Scientist: How does a small helical binder cover greasy side chains on a surface studded with arginines and lysines, without stranding a charge? That is the problem posed by our target, a DUF1330 domain-containing protein from an unclassified Caulobacter.

The target sequence is: MAEEWQSRIVRAAAQRPISARRIGKSAGEAGWAGVARVVVEPQRKFSPGDETMAAFIIATTVITDAPRFGEYVKAIAGLAERFGGETYVRGPVTEVLEGEVPEGERVIVTRYPDAAAAKAYLHSPEYQAAKVLRQGAGTVVVRMIVVD

The starting minibinder is: QLTKEELKKLFEKLFVEQAYDMTKEEQLEVFEDLKEMAENQELFSGFTAQEQEDFFDDFYDKYINN

Predicted starting complex, target first:
Amino acid sequence: MAEEWQSRIVRAAAQRPISARRIGKSAGEAGWAGVARVVVEPQRKFSPGDETMAAFIIATTVITDAPRFGEYVKAIAGLAERFGGETYVRGPVTEVLEGEVPEGERVIVTRYPDAAAAKAYLHSPEYQAAKVLRQGAGTVVVRMIVVD
Amino acid sequence: QLTKEELKKLFEKLFVEQAYDMTKEEQLEVFEDLKEMAENQELFSGFTAQEQEDFFDDFYDKYINN
């Protein structure tokens, strides 16, 4: 019975639409509890005339020990922005349409001015120290793509 | 009815999952939204007013305050 209540509350909290309350509050507006949002202009083109090659970091995460993972979350708060990172997408995998992914997977896509900036973030002493804090508390896979 | 410990774990889980890779200002917004949600759904009915205040103060210090 307590476990059934926990499940009902988690589902209710996960489905609460906080995005309407967060519209216009920040450029990095994050999806609330199961709602992913595009946090930058969706029609923006990565088009001719831009001589920089933007880099996107795609981080996929499964959190298995929230209290311990929370120390990592605290340690990296705002760090990506210091390296020019701008969050484009944030949220849980809403639906798996083909193939298999871990249950509870979350995705964050962050744009950097170029690959060097993205790597500087990931190689920074601050990020590397923070990585140690999440050992055993979740799985994080980080990929980079570079687009013209 | 959640126990106090179960509620604390739920609040932690919801915060950490949402606040991941956010700025501190954004994390504060998530924290305040979760407080409002928990109050609106009377999730702290088993807490005294002081116990609820202590929980939020300890949470802020642990997960947000540097």
């Amino acid at each position: 019975m307590a476990e059934e209540w926990q499940s009902r509350i988690v589902r209710a909290a996960a489905q609460r639409p906080i995005s309407a309350r967060r519209i216009g509050k920040s450029a990095g507006e994050a999806g609330w509890a199961g709602v992913a949002r595009v946090v930058v202009e969706p029609q923006r083109k990565f088009s001719p005339g831009d001589e920089t090659m933007a880099a996107f970091i795609i981080a996929t995460t499964v959190i298995t020990d929230a209290p311990r993972f929370g120390e990592y979350v605290k340690a990296i708060a705002g760090l990506a922005e210091r390296f020019g990172g701008e969050t484009y997408v944030r949220g849980p995998v809403t639906e798996v349409l083909e193939g298999e992914v871990p249950e509870g997977e979350r995705v964050i896509v962050t744009r950097y001015p170029d690959a060097a900036a993205a790597k500087a973030y990931l190689h920074s002493p601050e990020y590397q120290a923070a990585k140690v804090l999440r050992q055993g508390a979740g799985t994080v896979v980080v990929r980079m793509i570079v687009v013209d | 009815q959640l126990t106090k410990e179960e509620l604390k774990k739920l609040f932690e889980k919801l915060f950490v999952e949402q606040a991941y890779d956010m700025t501190k200002e954004e994390q504060l917004e998530v924290f305040e939204d979760l407080k409002e949600m928990a109050e609106n759904q009377e999730l702290f009915s088993g807490f005294t007013a002081q116990e609820q205040e202590d929980f939020f103060d300890d949470f802020y210090d642990k997960y947000i305050n540097n």

Colleague: The structures and every shift in binding are computed, with no measurement to confirm them. Initially, the binder's first helix lies against the target's Ala66, Phe69 and Gly70, and the following loop reaches its Thr61, Arg90 and Ile108. Each mutant is made from the incumbent, the best design so far, and compared with it.

Scientist: What do E17R in the first helix and M22Y in that loop do together?

Colleague: The mutant ranks far lower and has no reliable pose. The binder's Glu17 lies against the target's Arg106, while its Met22 touches the target's Arg90 and forms a backbone hydrogen bond with Gly78. Arginine beside arginine may repel, but either edit could be responsible.

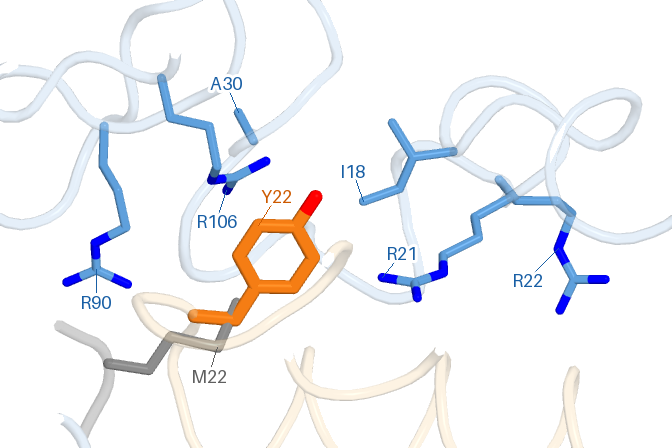
M22Y near the target's Arg90 and Arg106, with the old side chain gray, the new one orange and target residues blue. Throughout, dashed lines are the polar contacts of just the one model drawn; some don't hold up in repeat predictions, and the text doesn't count them.

Scientist: And V16F with N65V, near the binder's tail?

Colleague: The modelled interface deteriorates sharply, leaving the placement uncertain. The binder's Val16 sits against the target's Ala66, Phe69 and Gly70, where a ring may be too bulky. Its Asn65, hydrogen-bonded to the target's Lys74 through backbone, changes too, so the cause is unresolved.

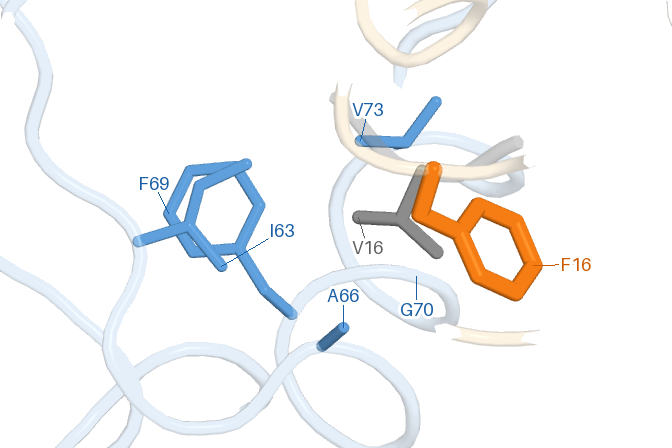
V16F beside the target's Ala66, Phe69 and Gly70.

Scientist: What about Y20L, in the loop?

Colleague: It ranks far higher and becomes the incumbent. The binder's Tyr20 occupies a pocket formed by the target's Thr61, Phe69, Tyr72, Val73, Ile76 and Ile108. Leucine gives up the Ile76 contact and the hydrogen bond to Thr61, but keeps the rest, plus a backbone hydrogen bond to the target's Arg90. I infer that a branched, flexible side chain fits this largely nonpolar pocket better than a rigid ring.

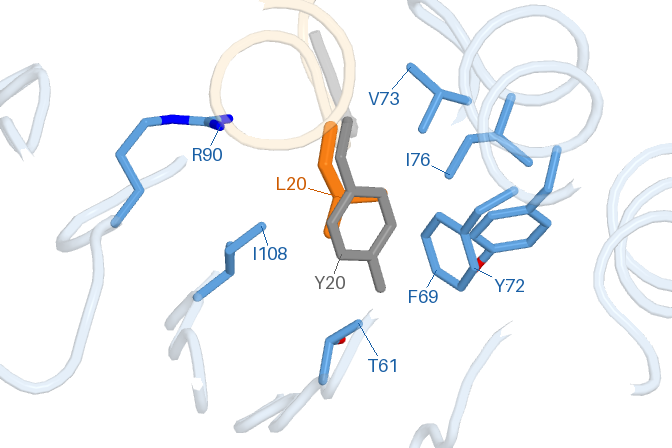
Y20L among the target's Thr61, Phe69, Tyr72, Val73 and Ile108.

Scientist: Suppose that position then takes L20F.

Colleague: The modelled interaction gets much weaker, with no dependable pose. Phenylalanine restores the ring without the hydroxyl, suggesting that tyrosine's polarity alone does not explain leucine's advantage in this pocket.

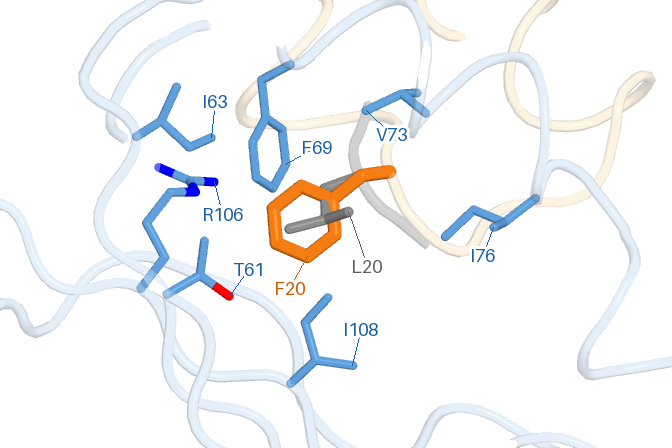
L20F among the target's Thr61, Ile63, Phe69 and Val73.

Scientist: And L20F paired with M37V, in the second helix?

Colleague: That ranks lower, though by a smaller margin. The binder shifts, and its Phe20 reaches the target's Ile63 and Arg106 while losing Tyr72. Neither Met37 nor Val37 of the binder holds a steady contact here, so any cushioning by valine is unexplained.

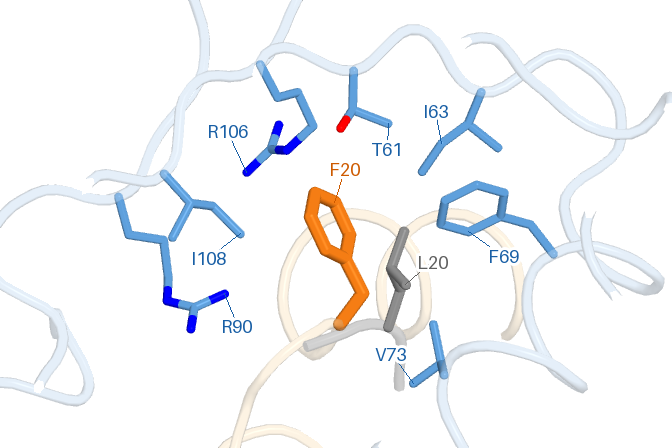
L20F near the target's Ile63, Phe69 and Arg106.

Scientist: How does D21Y in the loop fare with E26N in the second helix?

Colleague: It ranks much lower, and its position is unresolved. The binder's Asp21 touches the target's Ile108 and makes a backbone hydrogen bond with Arg90, while its Glu26 has no lasting partner. Tyrosine might crowd the pocket's rim, though the pair doesn't isolate that.

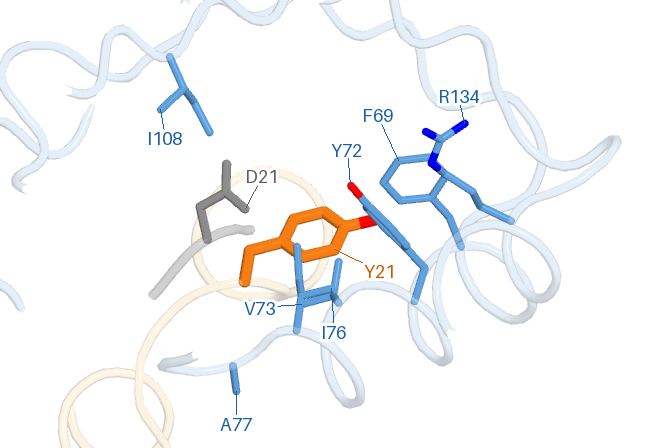
D21Y overlaid on the incumbent's pose, near the target's Ile76 and Ile108.

Scientist: What happens with M37L and, in the third helix, K62Q?

Colleague: The modelled interface deteriorates greatly, and no trustworthy pose emerges. The binder's Met37 has no steady contact to lose, and its Lys62 bonds to the target's Lys74 through backbone. These contacts don't explain the drop.

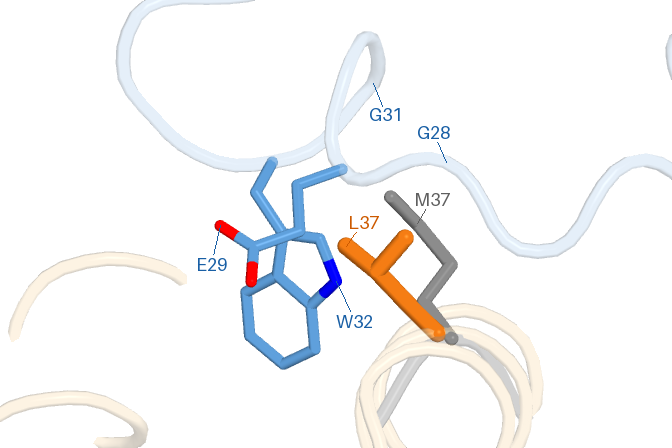
M37L overlaid on the incumbent's pose, near the target's Gly31 and Trp32.

Scientist: What about F11M in the first helix and Y63M in the third?

Colleague: This mutant ranks far lower. The binder's Tyr63 rests against the target's Gly70 and Lys74, but methionine only grazes them, and the pose shifts. A flat ring may cover the glycine better. The binder's position 11 has no stable target contact either way, though losing its ring could disturb the fold.

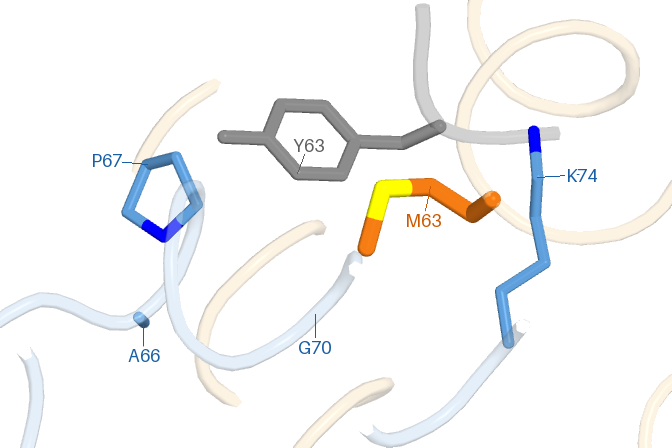
Y63M beside the target's Gly70 and Lys74.

Scientist: And D33T alone, in the second helix?

Colleague: The modelled interaction gets far weaker, with no convincing placement. The binder's Asp33 only brushes the target's Ile18 and Ser19, which explains little. Losing a negative charge near an arginine-rich stretch could matter, as could threonine's poor helix propensity.

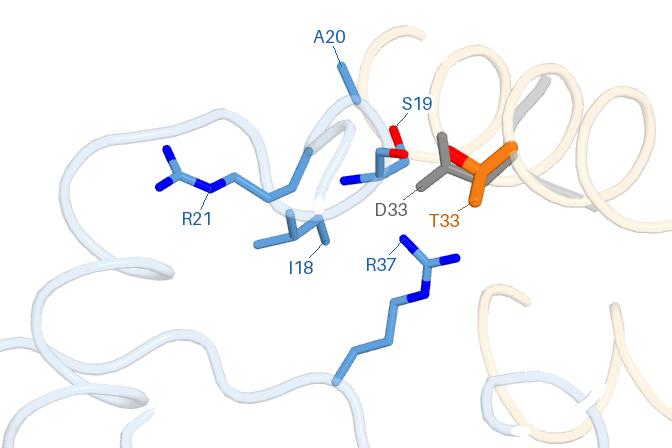
D33T overlaid on the incumbent's pose, near the target's Ile18, Ser19 and Arg21.

Scientist: What comes of M22K with M37L?

Colleague: It ranks far lower and cannot be placed reliably. The binder's Met22 lies against the target's Ile18 and Arg90, where lysine would bring positive charge beside arginine. But M37L also appeared in an earlier losing pair, so I can't single out the lysine.

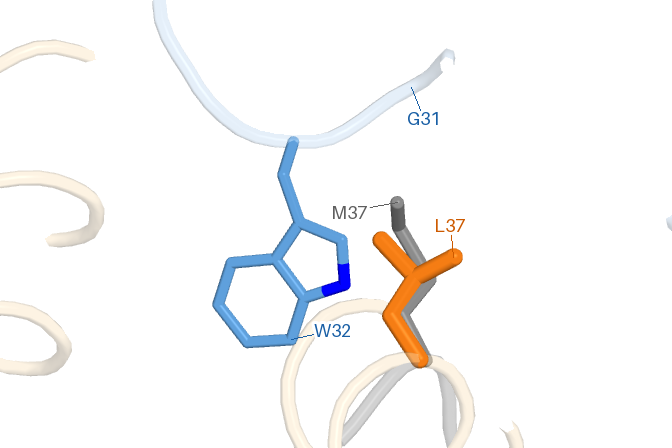
M37L overlaid on the incumbent's pose, beside the target's Gly31 and Trp32.

Scientist: How about M37V with Q41E, both in the second helix?

Colleague: The modelled interface improves, and both edits carry forward. Neither position had a steady contact. Now the binder's Val37 meets the target's Ile9 and Ala12, and its Glu41 makes a backbone hydrogen bond with the target's Arg8. The binder's Leu2, Leu10 and Leu14 also engage the target's N-terminal end. A compact nonpolar group and an acid plausibly suit this greasy, basic helix, but the credit is shared.

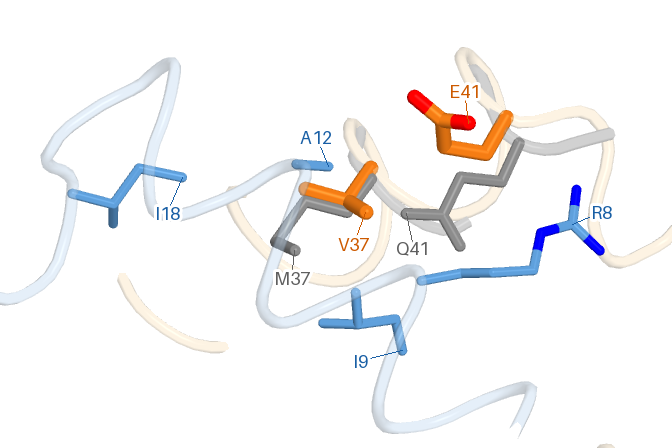
M37V and Q41E near the target's Arg8, Ile9 and Ala12, with the earlier binder overlaid on the mutant's pose.

Scientist: What does L20F do in this background?

Colleague: It ranks much lower. The binder's Phe20 again trades the target's Tyr72 for Ile63, and the new contacts of the binder's Leu2, Leu10 and Leu14 disappear. The ring may seat the loop differently, with effects reaching across the interface.

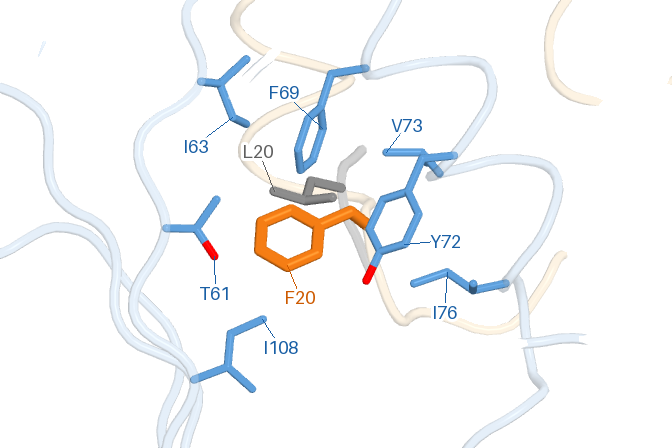
L20F among the target's Ile63, Phe69, Tyr72 and Val73.

Scientist: And L7A in the first helix, with G46N in the loop after the second?

Colleague: The modelled interaction gets stronger, making this the incumbent. Alanine gives up the contact between the binder's Leu7 and the target's Trp5, and position 46 has no steady partner before or after. The binder's Leu2 now reaches Trp5, and its Lys13 hydrogen-bonds to the target's Gln6, although other contacts vanish. Trimming leucine may allow repacking, but neither edit is isolated.

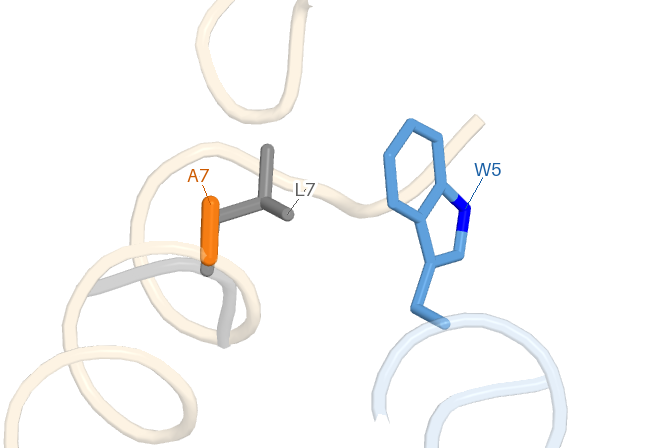
L7A beside the target's Trp5.

Scientist: What if L20Y and V37M restore those starting residues?

Colleague: The mutant ranks far lower. The binder's Tyr20 regains its hydrogen bond to the target's Thr61. However, Val37 by now touches the target's Ile9, Ala12, Ala13 and Arg16, and methionine keeps only Ile9. The salt bridge from the binder's Asp33 to Arg16 also goes. Both reversions may contribute, and the recovered hydrogen bond doesn't compensate.

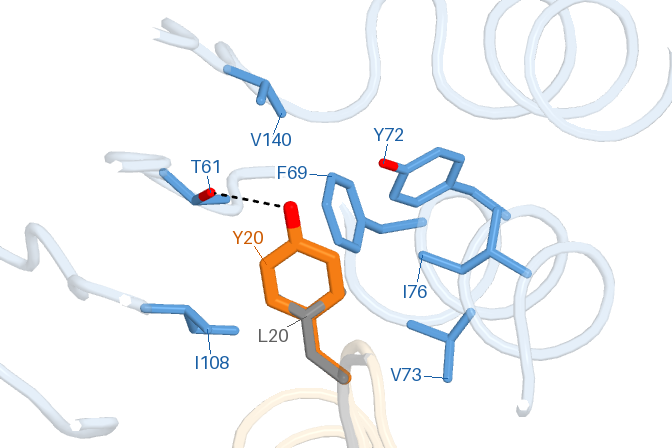
L20Y among the target's Thr61, Phe69, Tyr72 and Ile76.

Scientist: How does L14R in the first helix do with E41Y?

Colleague: The modelled interface deteriorates severely, and the pose becomes uncertain. The binder's Leu14 contacts the target's Gln6 and Ile9, and its Glu41 now forms a salt bridge with the target's Arg8. Removing that acid and adding a positive charge both look ill suited to this basic helix.

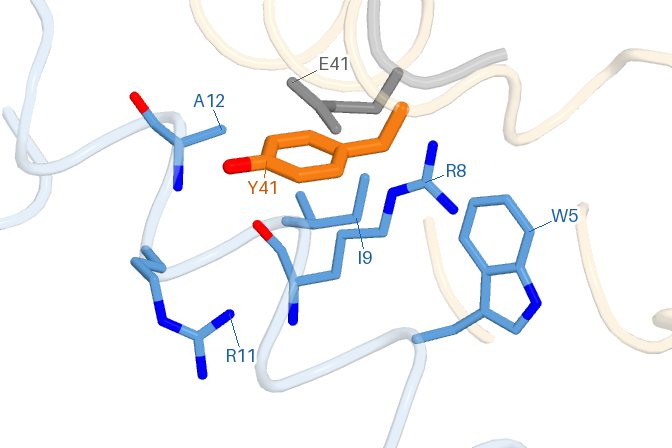
E41Y overlaid on the incumbent's pose, near the target's Arg8, Ile9 and Ala12.

Scientist: And E29F, in the second helix?

Colleague: It ranks about level, so the incumbent stays. The binder's Glu29 has a salt bridge and a backbone hydrogen bond with the target's Arg22, whereas phenylalanine leans against Arg22 and Ile23. Nonpolar contact seems to offset the lost pairing.

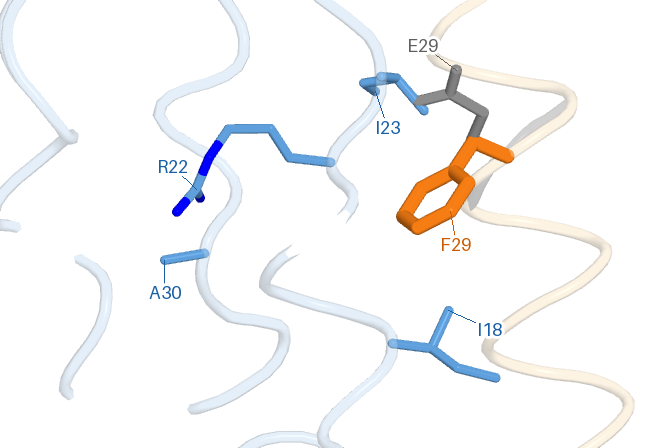
E29F beside the target's Arg22 and Ile23.

Scientist: What about D21G and E42G, both in loops?

Colleague: The mutant ranks higher, and both edits are kept. The binder's Asp21 lay against the target's Ile108, while Gly21 makes a backbone hydrogen bond with the target's Arg90, as aspartate did in earlier designs. The binder's position 42 only skims the target's Trp5 either way. Its Thr23 gains contact with the target's Glu81, though its Glu26 comes close to that like charge. Removing an acid from a greasy rim may help, but the edits aren't separated.

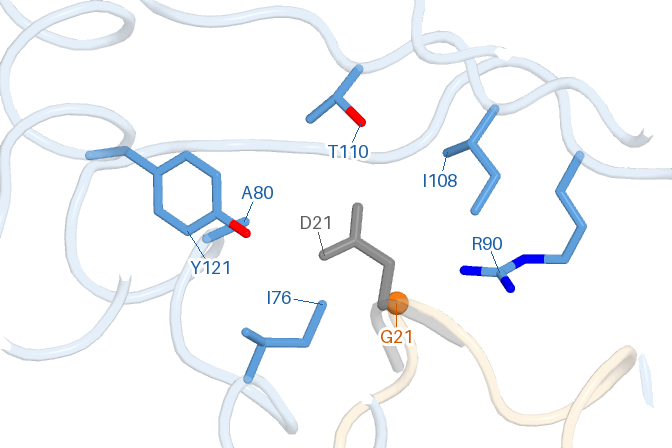
D21G near the target's Ile76, Arg90 and Ile108.

Scientist: Which design comes out best overall?

Colleague: That one, carrying L7A, Y20L, D21G, M37V, Q41E, E42G and G46N. It ranks far higher than the start and has a confidently predicted interface, though whether it really binds is unknown.

Its sequence is: QLTKEEAKKLFEKLFVEQALGMTKEEQLEVFEDLKEVAENEGLFSNFTAQEQEDFFDDFYDKYINN

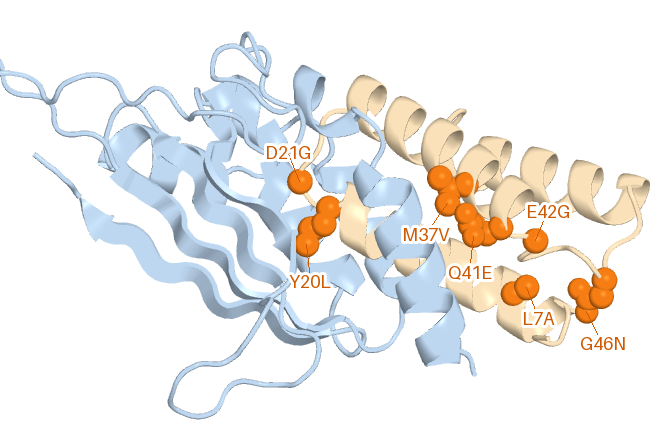
The final complex, with the target pale blue, the binder pale orange and side chains that differ from the start as orange spheres.

Scientist: So what does this target want from a binder?

Colleague: Most clearly, the predictions favor leucine over an aromatic ring at binder position 20, in the pocket around the target's Phe69, Val73 and Ile108. They also favor keeping the binder's Asp33, which ends up paired with the target's Arg16.

The evidence from paired edits is less certain. Along the target's N-terminal helix, it favors nonpolar Leu14 and compact Val37 in the binder, with Glu41 to meet the target's Arg8. Around the pocket, it favors the binder's small Val16 and Gly21, its Glu17 and Met22 beside target arginines, and its Tyr63 over the target's Gly70. Binder position 29 tolerates either glutamate or phenylalanine. The predictions argue for avoiding extra bulk in and around the pocket, and new positive charges facing the target's arginines.